The site on this (2Fe-2S) ferredoxin domain-containing protein posed a mixed chemical problem. A strand, several loops and a helix presented exposed backbone, nonpolar side chains and arginines close together, and any polar group that a binder strips of water needs a new partner. The variants below were all made in a 94-residue minibinder. Both the structures and the binding effects were computed, not measured, and may be mistaken.

Target sequence: MKDHVRSHWDAALLVCGKCSKKIGGGFGPRGKRSLTKALRDEPGFGKGRKAAIGVVETRCLGICPKGAVTLVDSRRPGRWRIVPAGADVTALTQLLDQEAVSQAAE

Starting binder: GDEKAEELAARQGEAVRAALPDKQVKVEYDKEYDLISIDIKDANGNPEAKLFSEDDNGRPPYMSIALMKGSDITEEEAERLSAEAERIREKVYQ

Structure prediction before any mutation:
Amino acid sequence: MKDHVRSHWDAALLVCGKCSKKIGGGFGPRGKRSLTKALRDEPGFGKGRKAAIGVVETRCLGICPKGAVTLVDSRRPGRWRIVPAGADVTALTQLLDQEAVSQAAE
Amino acid sequence: GDEKAEELAARQGEAVRAALPDKQVKVEYDKEYDLISIDIKDANGNPEAKLFSEDDNGRPPYMSIALMKGSDITEEEAERLSAEAERIREKVYQ
């Protein structure tokens, strides 16, 4: 296949880099990781082509609330998520999955 | 406008308080982003969850809930709160 590169991504998460810089961490077990790094550490999430869900840090998305990071889930691209510093990243990934399933069932 | 945003904030806050009577609930409105935030804390003031609802006339809002590390609120309870907040928004903007 000479015109593309394969990936295993079923979805992408877009994380606002400007929000992340303003906070300077705020995630993970000790509160020192960016949301991007904390998400990439979750099972099935990552940066590379073999992740099930790719996590990409973007330039400013135009919404940078105080103390929070804007996140776009490609499975629900019209409903951007605002993730406050100190949020439980494992719970966040489960909520993202639950919202996708719940919308389909309803 | 601002009047509908205040009504929405009040009604969503009331619903969260009714669902979580033992929690401290504080509602704020950020005019810069047209963003309603609902901070949920335990009785001692420790953060439990935060719900966001955008007041954007005519477009679906940013609607999300985040659980703080160590929260007693389950993912299922958070989903129900988020769904109820969405239903209230739809009623206010009917």

Each mutant carried one replacement in the binder and was compared with the working design, meaning the best sequence up to that point.

## Mutant 1: Tyr62 to Lys

Tyr62 to Lys, when placed in the starting binder, shifted predicted binding unfavorably. The tyrosine, on the binder's fourth strand, only grazed target Trp80, yet with lysine no reliable bound arrangement emerged. So light a contact did not explain the loss, and Tyr62 stayed.

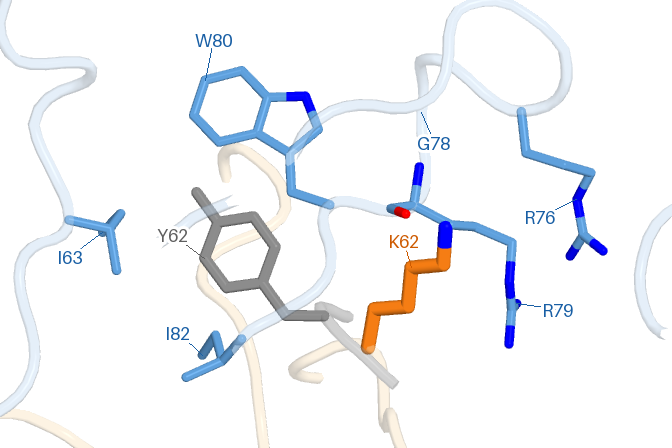
Tyr62 to Lys, overlaid on the earlier pose near target Ile63, Trp80 and Ile82, with the old side chain gray, the new one orange and target residues blue. Here and below, any dashes link polar atoms that lie close in one sampled model; some don't hold up in repeat predictions, and the text doesn't count them.

## Mutant 2: Glu79 to Leu

Once Glu79 was changed to Leu, the modelled interaction was greatly strengthened. On the binder's second helix, glutamate had only brushed target Leu95, Gln98 and Ser102, whereas leucine settled against Leu95 and Gln98. A nonpolar side chain probably suited this helix face because it could be buried without desolvating a charge. Binder Lys69 also gained hydrogen bonds to the backbone of target Gly28 and Pro29. This became the working design.

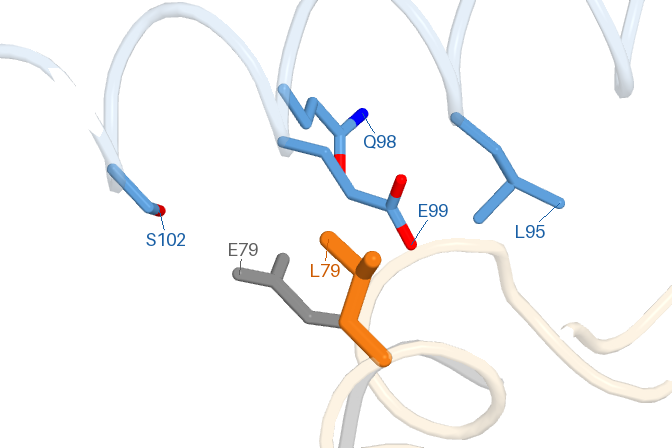
Glu79 to Leu beside target Leu95, Gln98, Glu99 and Ser102.

## Mutant 3: Leu79 to Ala

The computed effect of Leu79 to Ala was unfavorable. Alanine scarcely reached target Leu95 and Gln98, and a new backbone hydrogen bond from binder Met63 to target Arg79 did not compensate. The position apparently needed nonpolar bulk, beyond the mere absence of charge, so leucine was kept.

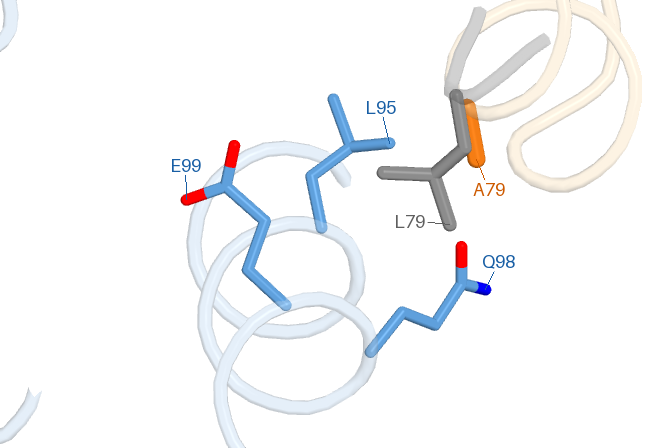
Leu79 to Ala beside target Leu95, Gln98 and Glu99.

## Mutant 4: Met68 to Tyr

The Met68 to Tyr variant was predicted to leave the binder about as able to bind. From its loop, methionine lay against target Pro84 and Gly86; tyrosine kept those contacts and added Ala87. However, binder Lys69 lost its hydrogen bonds to target Gly28, Pro29 and Gly86. Gain and loss may have cancelled, and Met68 remained.

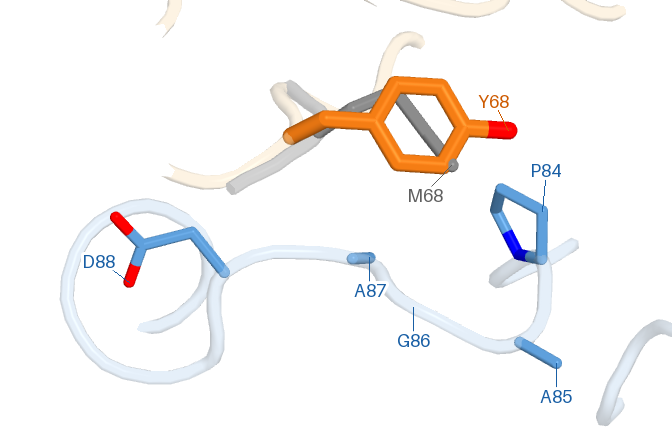
Met68 to Tyr along the target stretch from Pro84 to Asp88.

## Mutant 5: Glu76 to Ser

Glu76 to Ser left predicted binding roughly where it was. Neither side chain at this position on the second helix made a lasting contact with the target, which fitted the indifferent result. The replacement was not carried forward.

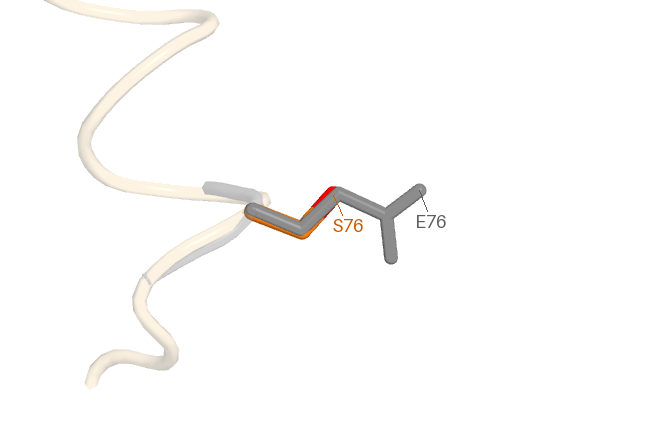
Glu76 to Ser, with no target residue near enough to draw.

## Mutant 6: Ser64 to Leu

With Ser64 changed to Leu, the modelled interaction was badly undermined. Serine, on the fourth strand, touched target Arg81 and hydrogen-bonded to the backbone of Ile82. Leucine kept the Arg81 contact but lost the bond, while binder Leu35 came away from target Pro65 and binder Phe52 from target Pro84. The larger side chain, lacking a hydroxyl, may have wedged the surfaces apart. Serine stayed.

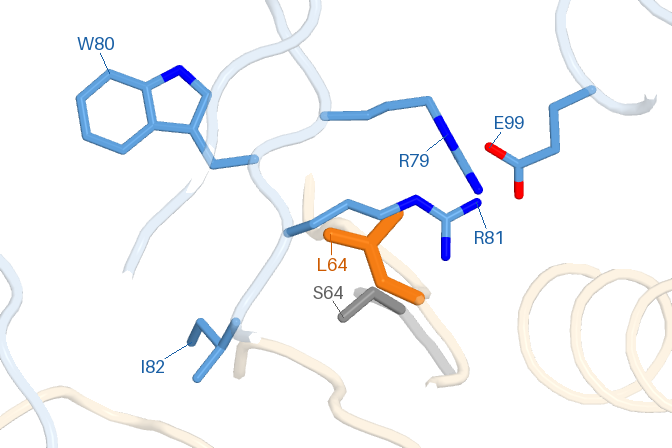
Ser64 to Leu near target Trp80, Arg81 and Ile82.

## Mutant 7: Tyr62 to Lys, with Leu79 present

In this background, Tyr62 to Lys had a strongly unfavorable computed effect. The tyrosine now rested against target Ile63 and Ile82, and lysine traded those contacts for one with target Arg79. Leaving a nonpolar patch to sit beside another positive charge was a plausible cause, and the working design was unchanged.

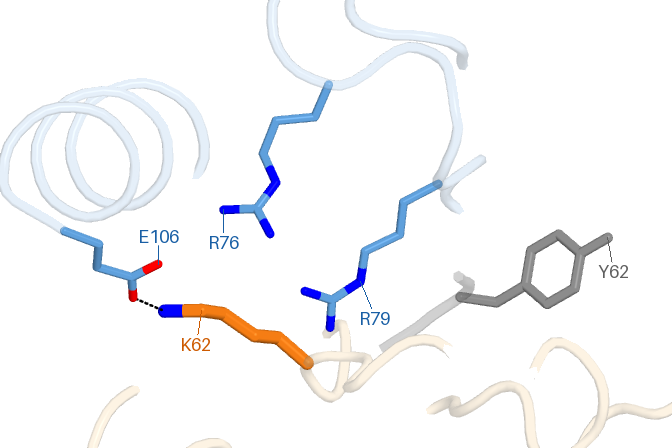
Tyr62 to Lys near target Arg76, Arg79 and Glu106, with the old binder overlaid on the new pose.

## Mutant 8: Leu67 to Ala

Leu67 to Ala was expected to leave the binder far less able to bind. This fourth-strand leucine met target Ala91 and shared a backbone hydrogen bond with Asp88. The alanine mutant could not be placed on the target with confidence and was dropped. Since alanine offers the same backbone groups, the leucine side chain probably held the segment in position.

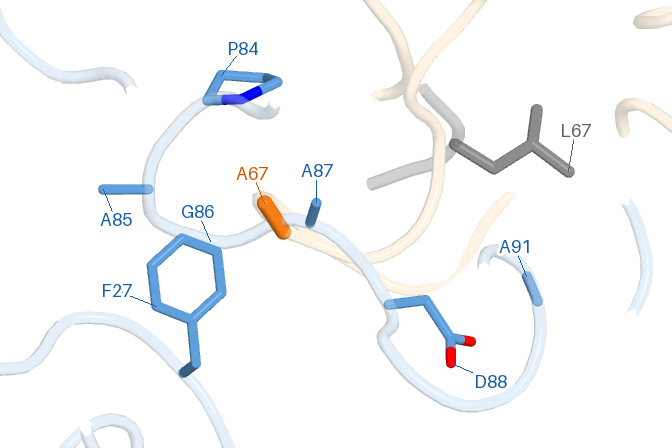
Leu67 to Ala, overlaid on the earlier pose near target Phe27, Asp88 and Ala91.

## Mutant 9: Lys50 to Glu

Placed in the working design, Lys50 to Glu shifted predicted binding sharply for the worse. Lysine, on the third strand, leaned on target Pro84, and glutamate gave no trustworthy complex. No salt bridge to the target had been present to lose, so lysine's long aliphatic stem or the binder's local charge balance may have mattered. Lys50 was retained.

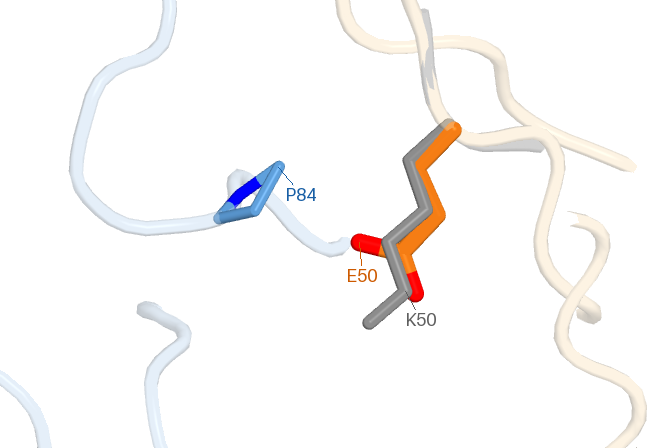
Lys50 to Glu, overlaid on the earlier pose beside target Pro84.

## Mutant 10: Met68 to Ser

Changing Met68 to Ser severely weakened the computed interaction. Methionine had covered target Pro84 and Gly86, whereas the serine mutant had no dependable binding mode. Serine was probably too short and polar for that surface, and it was set aside.

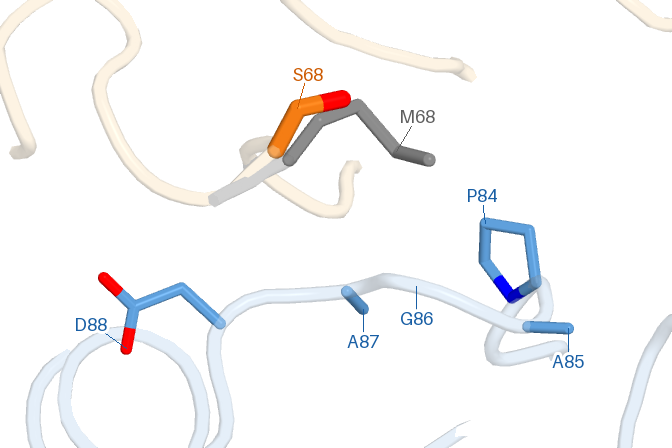
Met68 to Ser near target Pro84, Gly86 and Ala87.

## Mutant 11: Tyr62 to Ser

The predicted effect of Tyr62 to Ser was essentially null. Serine gave up the ring's contacts with target Ile63 and Ile82 and only skimmed Trp80. The ring therefore looked dispensable, suggesting that lysine had suffered more from its charge than from the missing aromatic group. With nothing gained, tyrosine stayed.

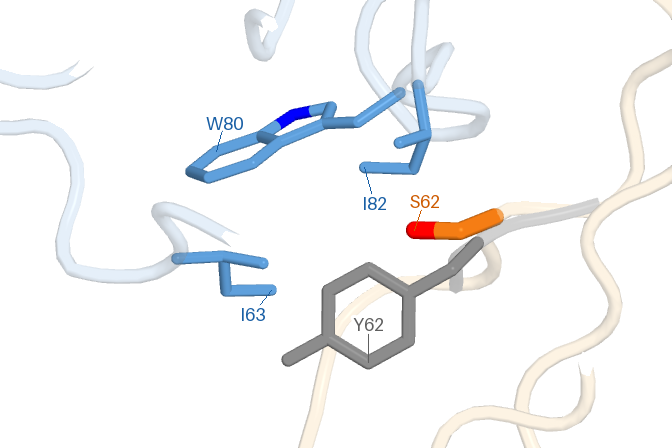
Tyr62 to Ser among target Ile63, Trp80 and Ile82.

## Mutant 12: Met68 to His

The Met68 to His variant was modelled as much less able to bind. No convincing complex formed to replace the one in which methionine met target Pro84 and Gly86. Because tyrosine had been tolerated, a ring as such was unlikely to be the trouble; histidine's smaller, more polar ring seemed a poorer match. Methionine was kept.

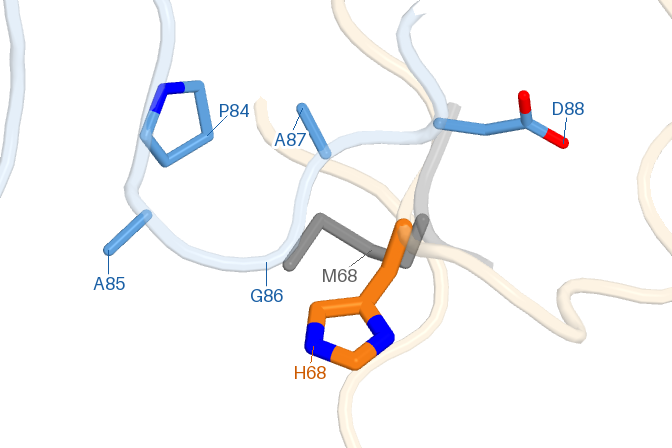
Met68 to His near target Pro84, Ala85 and Gly86.

## Mutant 13: Glu75 to Ser

Glu75 to Ser, introduced into the working design, left expected binding about level. Glutamate on the second helix lay against target Gln94 and Leu95, while serine made only glancing contact with those residues, Ala91 and Gln98. The glutamate apparently contributed little overall, but serine offered no advantage and was not adopted.

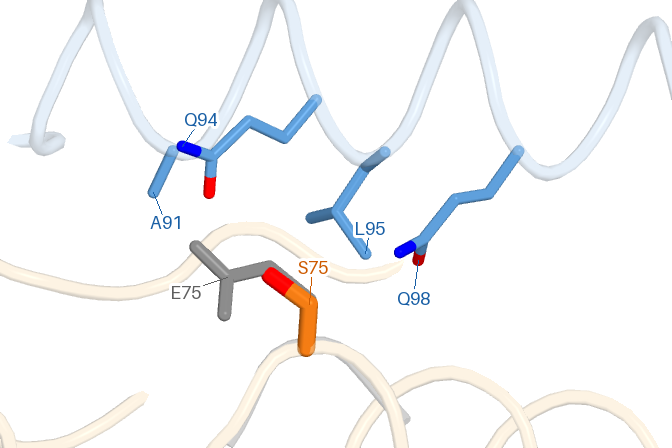
Glu75 to Ser facing target Ala91, Gln94, Leu95 and Gln98.

## Mutant 14: Phe52 to Tyr

Once Phe52 was changed to Tyr, the predicted interaction was strengthened. Both rings reached from the third strand to target Ile82 and Pro84, and the added hydroxyl made no new hydrogen bond to the target. The contacts thus left the gain unexplained. Tyr52 joined Leu79 in the working design.

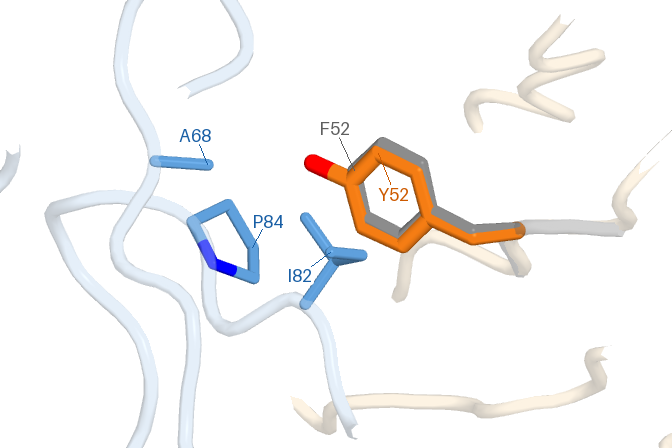
Phe52 to Tyr beside target Ala68, Ile82 and Pro84.

## Mutant 15: Ile65 to Trp

Ile65 to Trp was computed to be highly unfavorable. The backbone at this fourth-strand position still hydrogen-bonded to target Arg81, but binder Tyr62 lost contact with target Ile82. The bulky indole may have disturbed how the strand was seated, and isoleucine remained.

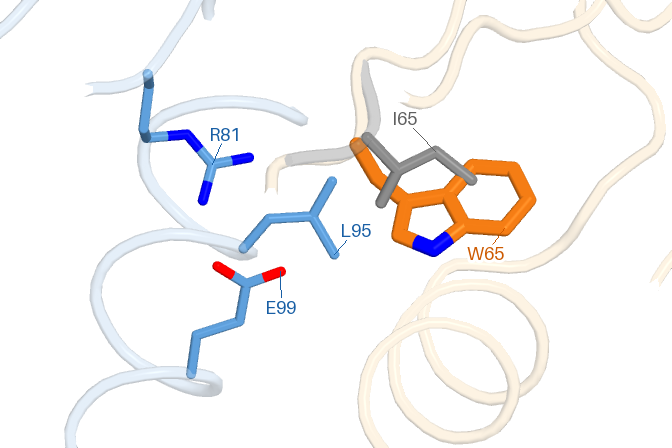
Ile65 to Trp near target Arg81, Leu95 and Glu99.

## Mutant 16: Tyr62 to Glu

Tyr62 to Glu was predicted to leave the binder far less able to bind. Tyrosine had contacted target Trp80 and Ile82, whereas glutamate formed salt bridges with target Arg76 and Arg79. Meanwhile, binder Ser64 lost its hydrogen bond to target Ile82, and binder Glu86 its salt bridge with target Arg79. The new charge seemed to compete with existing pairings and pull the strand out of place. Tyr62 stayed.

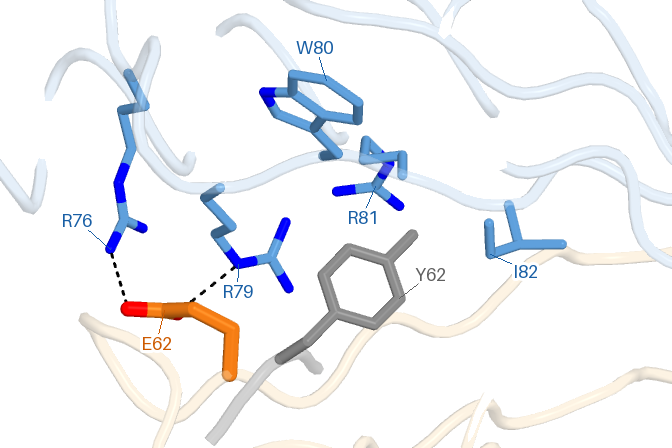
Tyr62 to Glu near target Arg76, Arg79, Trp80 and Ile82.

## Mutant 17: Ile65 to Gln

Ile65 to Gln moved modelled binding strongly in the unfavorable direction. Isoleucine's link to target Arg81 ran through its backbone, yet glutamine yielded no credible bound structure and was discarded. Together with the tryptophan result, this suggested that a compact, beta-branched nonpolar residue supported the shape of the strand.

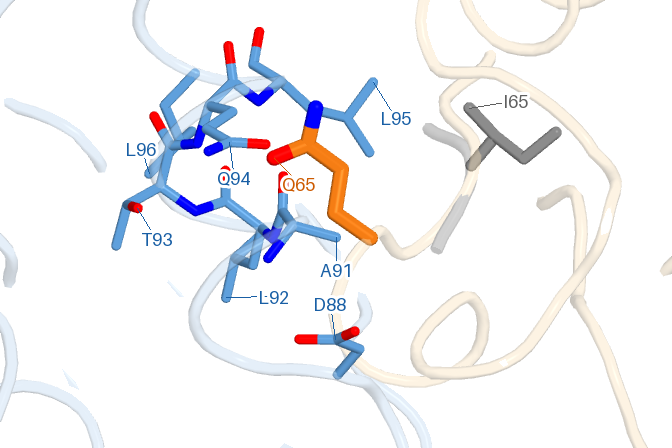
Ile65 to Gln, overlaid on the earlier pose, with target Ala91, Leu92 and Leu95 among the residues drawn.

## Mutant 18: Met68 to Gln

After Met68 was changed to Gln, the predicted interaction was greatly undermined. Glutamine hydrogen-bonded to the backbone of target Ala87 but gave up the contacts with Pro84 and Gly86, and binder Tyr62 slipped off target Ile82. Glutamine is close to methionine in length, so polarity was the likelier problem. Met68 was retained.

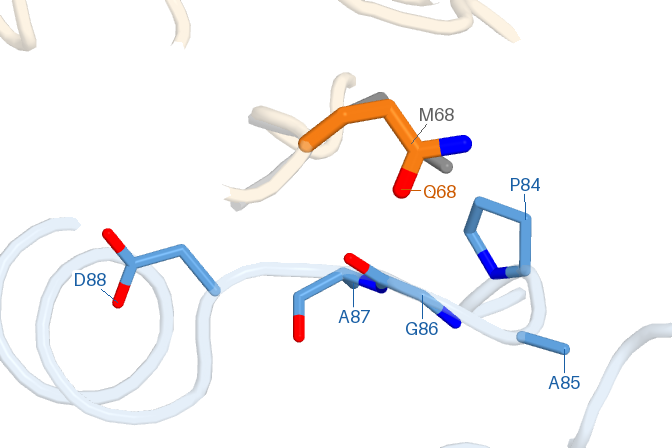
Met68 to Gln beside target Pro84, Gly86 and Ala87.

## Mutant 19: Glu75 to Ile

The computed effect of Glu75 to Ile was favorable. Isoleucine kept the contacts with target Gln94 and Leu95 and also reached Ala91. Since removing the charge with serine had changed little, the benefit probably came from added nonpolar surface against the target helix. Ile75 entered the working design.

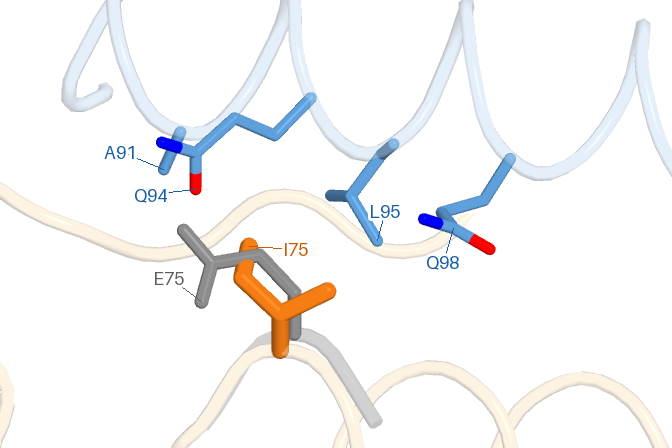
Glu75 to Ile facing target Ala91, Gln94, Leu95 and Gln98.

## What the predictions favored

The best design combined Phe52 to Tyr, Glu75 to Ile and Glu79 to Leu. It had a confidently modelled interface and was predicted to bind far better than the start.

Final binder: GDEKAEELAARQGEAVRAALPDKQVKVEYDKEYDLISIDIKDANGNPEAKLYSEDDNGRPPYMSIALMKGSDITIEEALRLSAEAERIREKVYQ

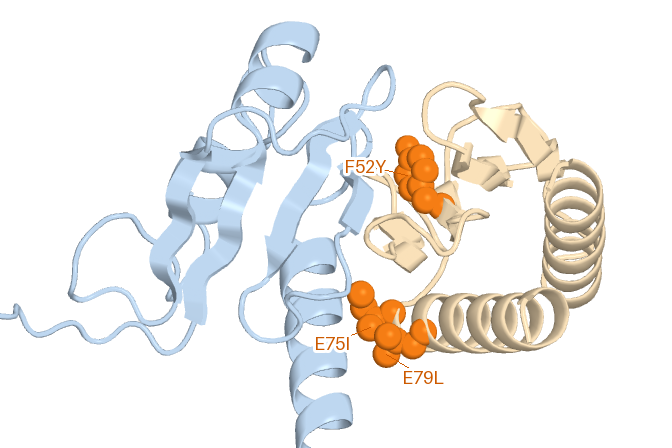
The whole final complex, with the target pale blue, the binder pale orange and the side chains that differ from the start as orange spheres.

The predictions favored a binder whose fourth strand and adjoining loops hydrogen-bonded along the target from Arg79 to Asp88. That segment did best with small, hydroxyl-bearing Ser64, branched nonpolar Ile65 and Leu67, and a large, mostly nonpolar residue at 68, either methionine or tyrosine. Nearby, binder Lys50 and Tyr52 covered target Pro84. On the binder's second helix, aliphatic side chains at 75 and 79 were preferred against the helix face around target Leu95, while serine served as well as glutamate at 76.

The models disfavored either charge at binder position 62, even when it made salt bridges, though neutral serine was tolerated there. Other binder changes to avoid were glutamate at 50, leucine at 64, tryptophan or glutamine at 65, serine, histidine or glutamine at 68, and trimming the leucines at 67 or 79 to alanine.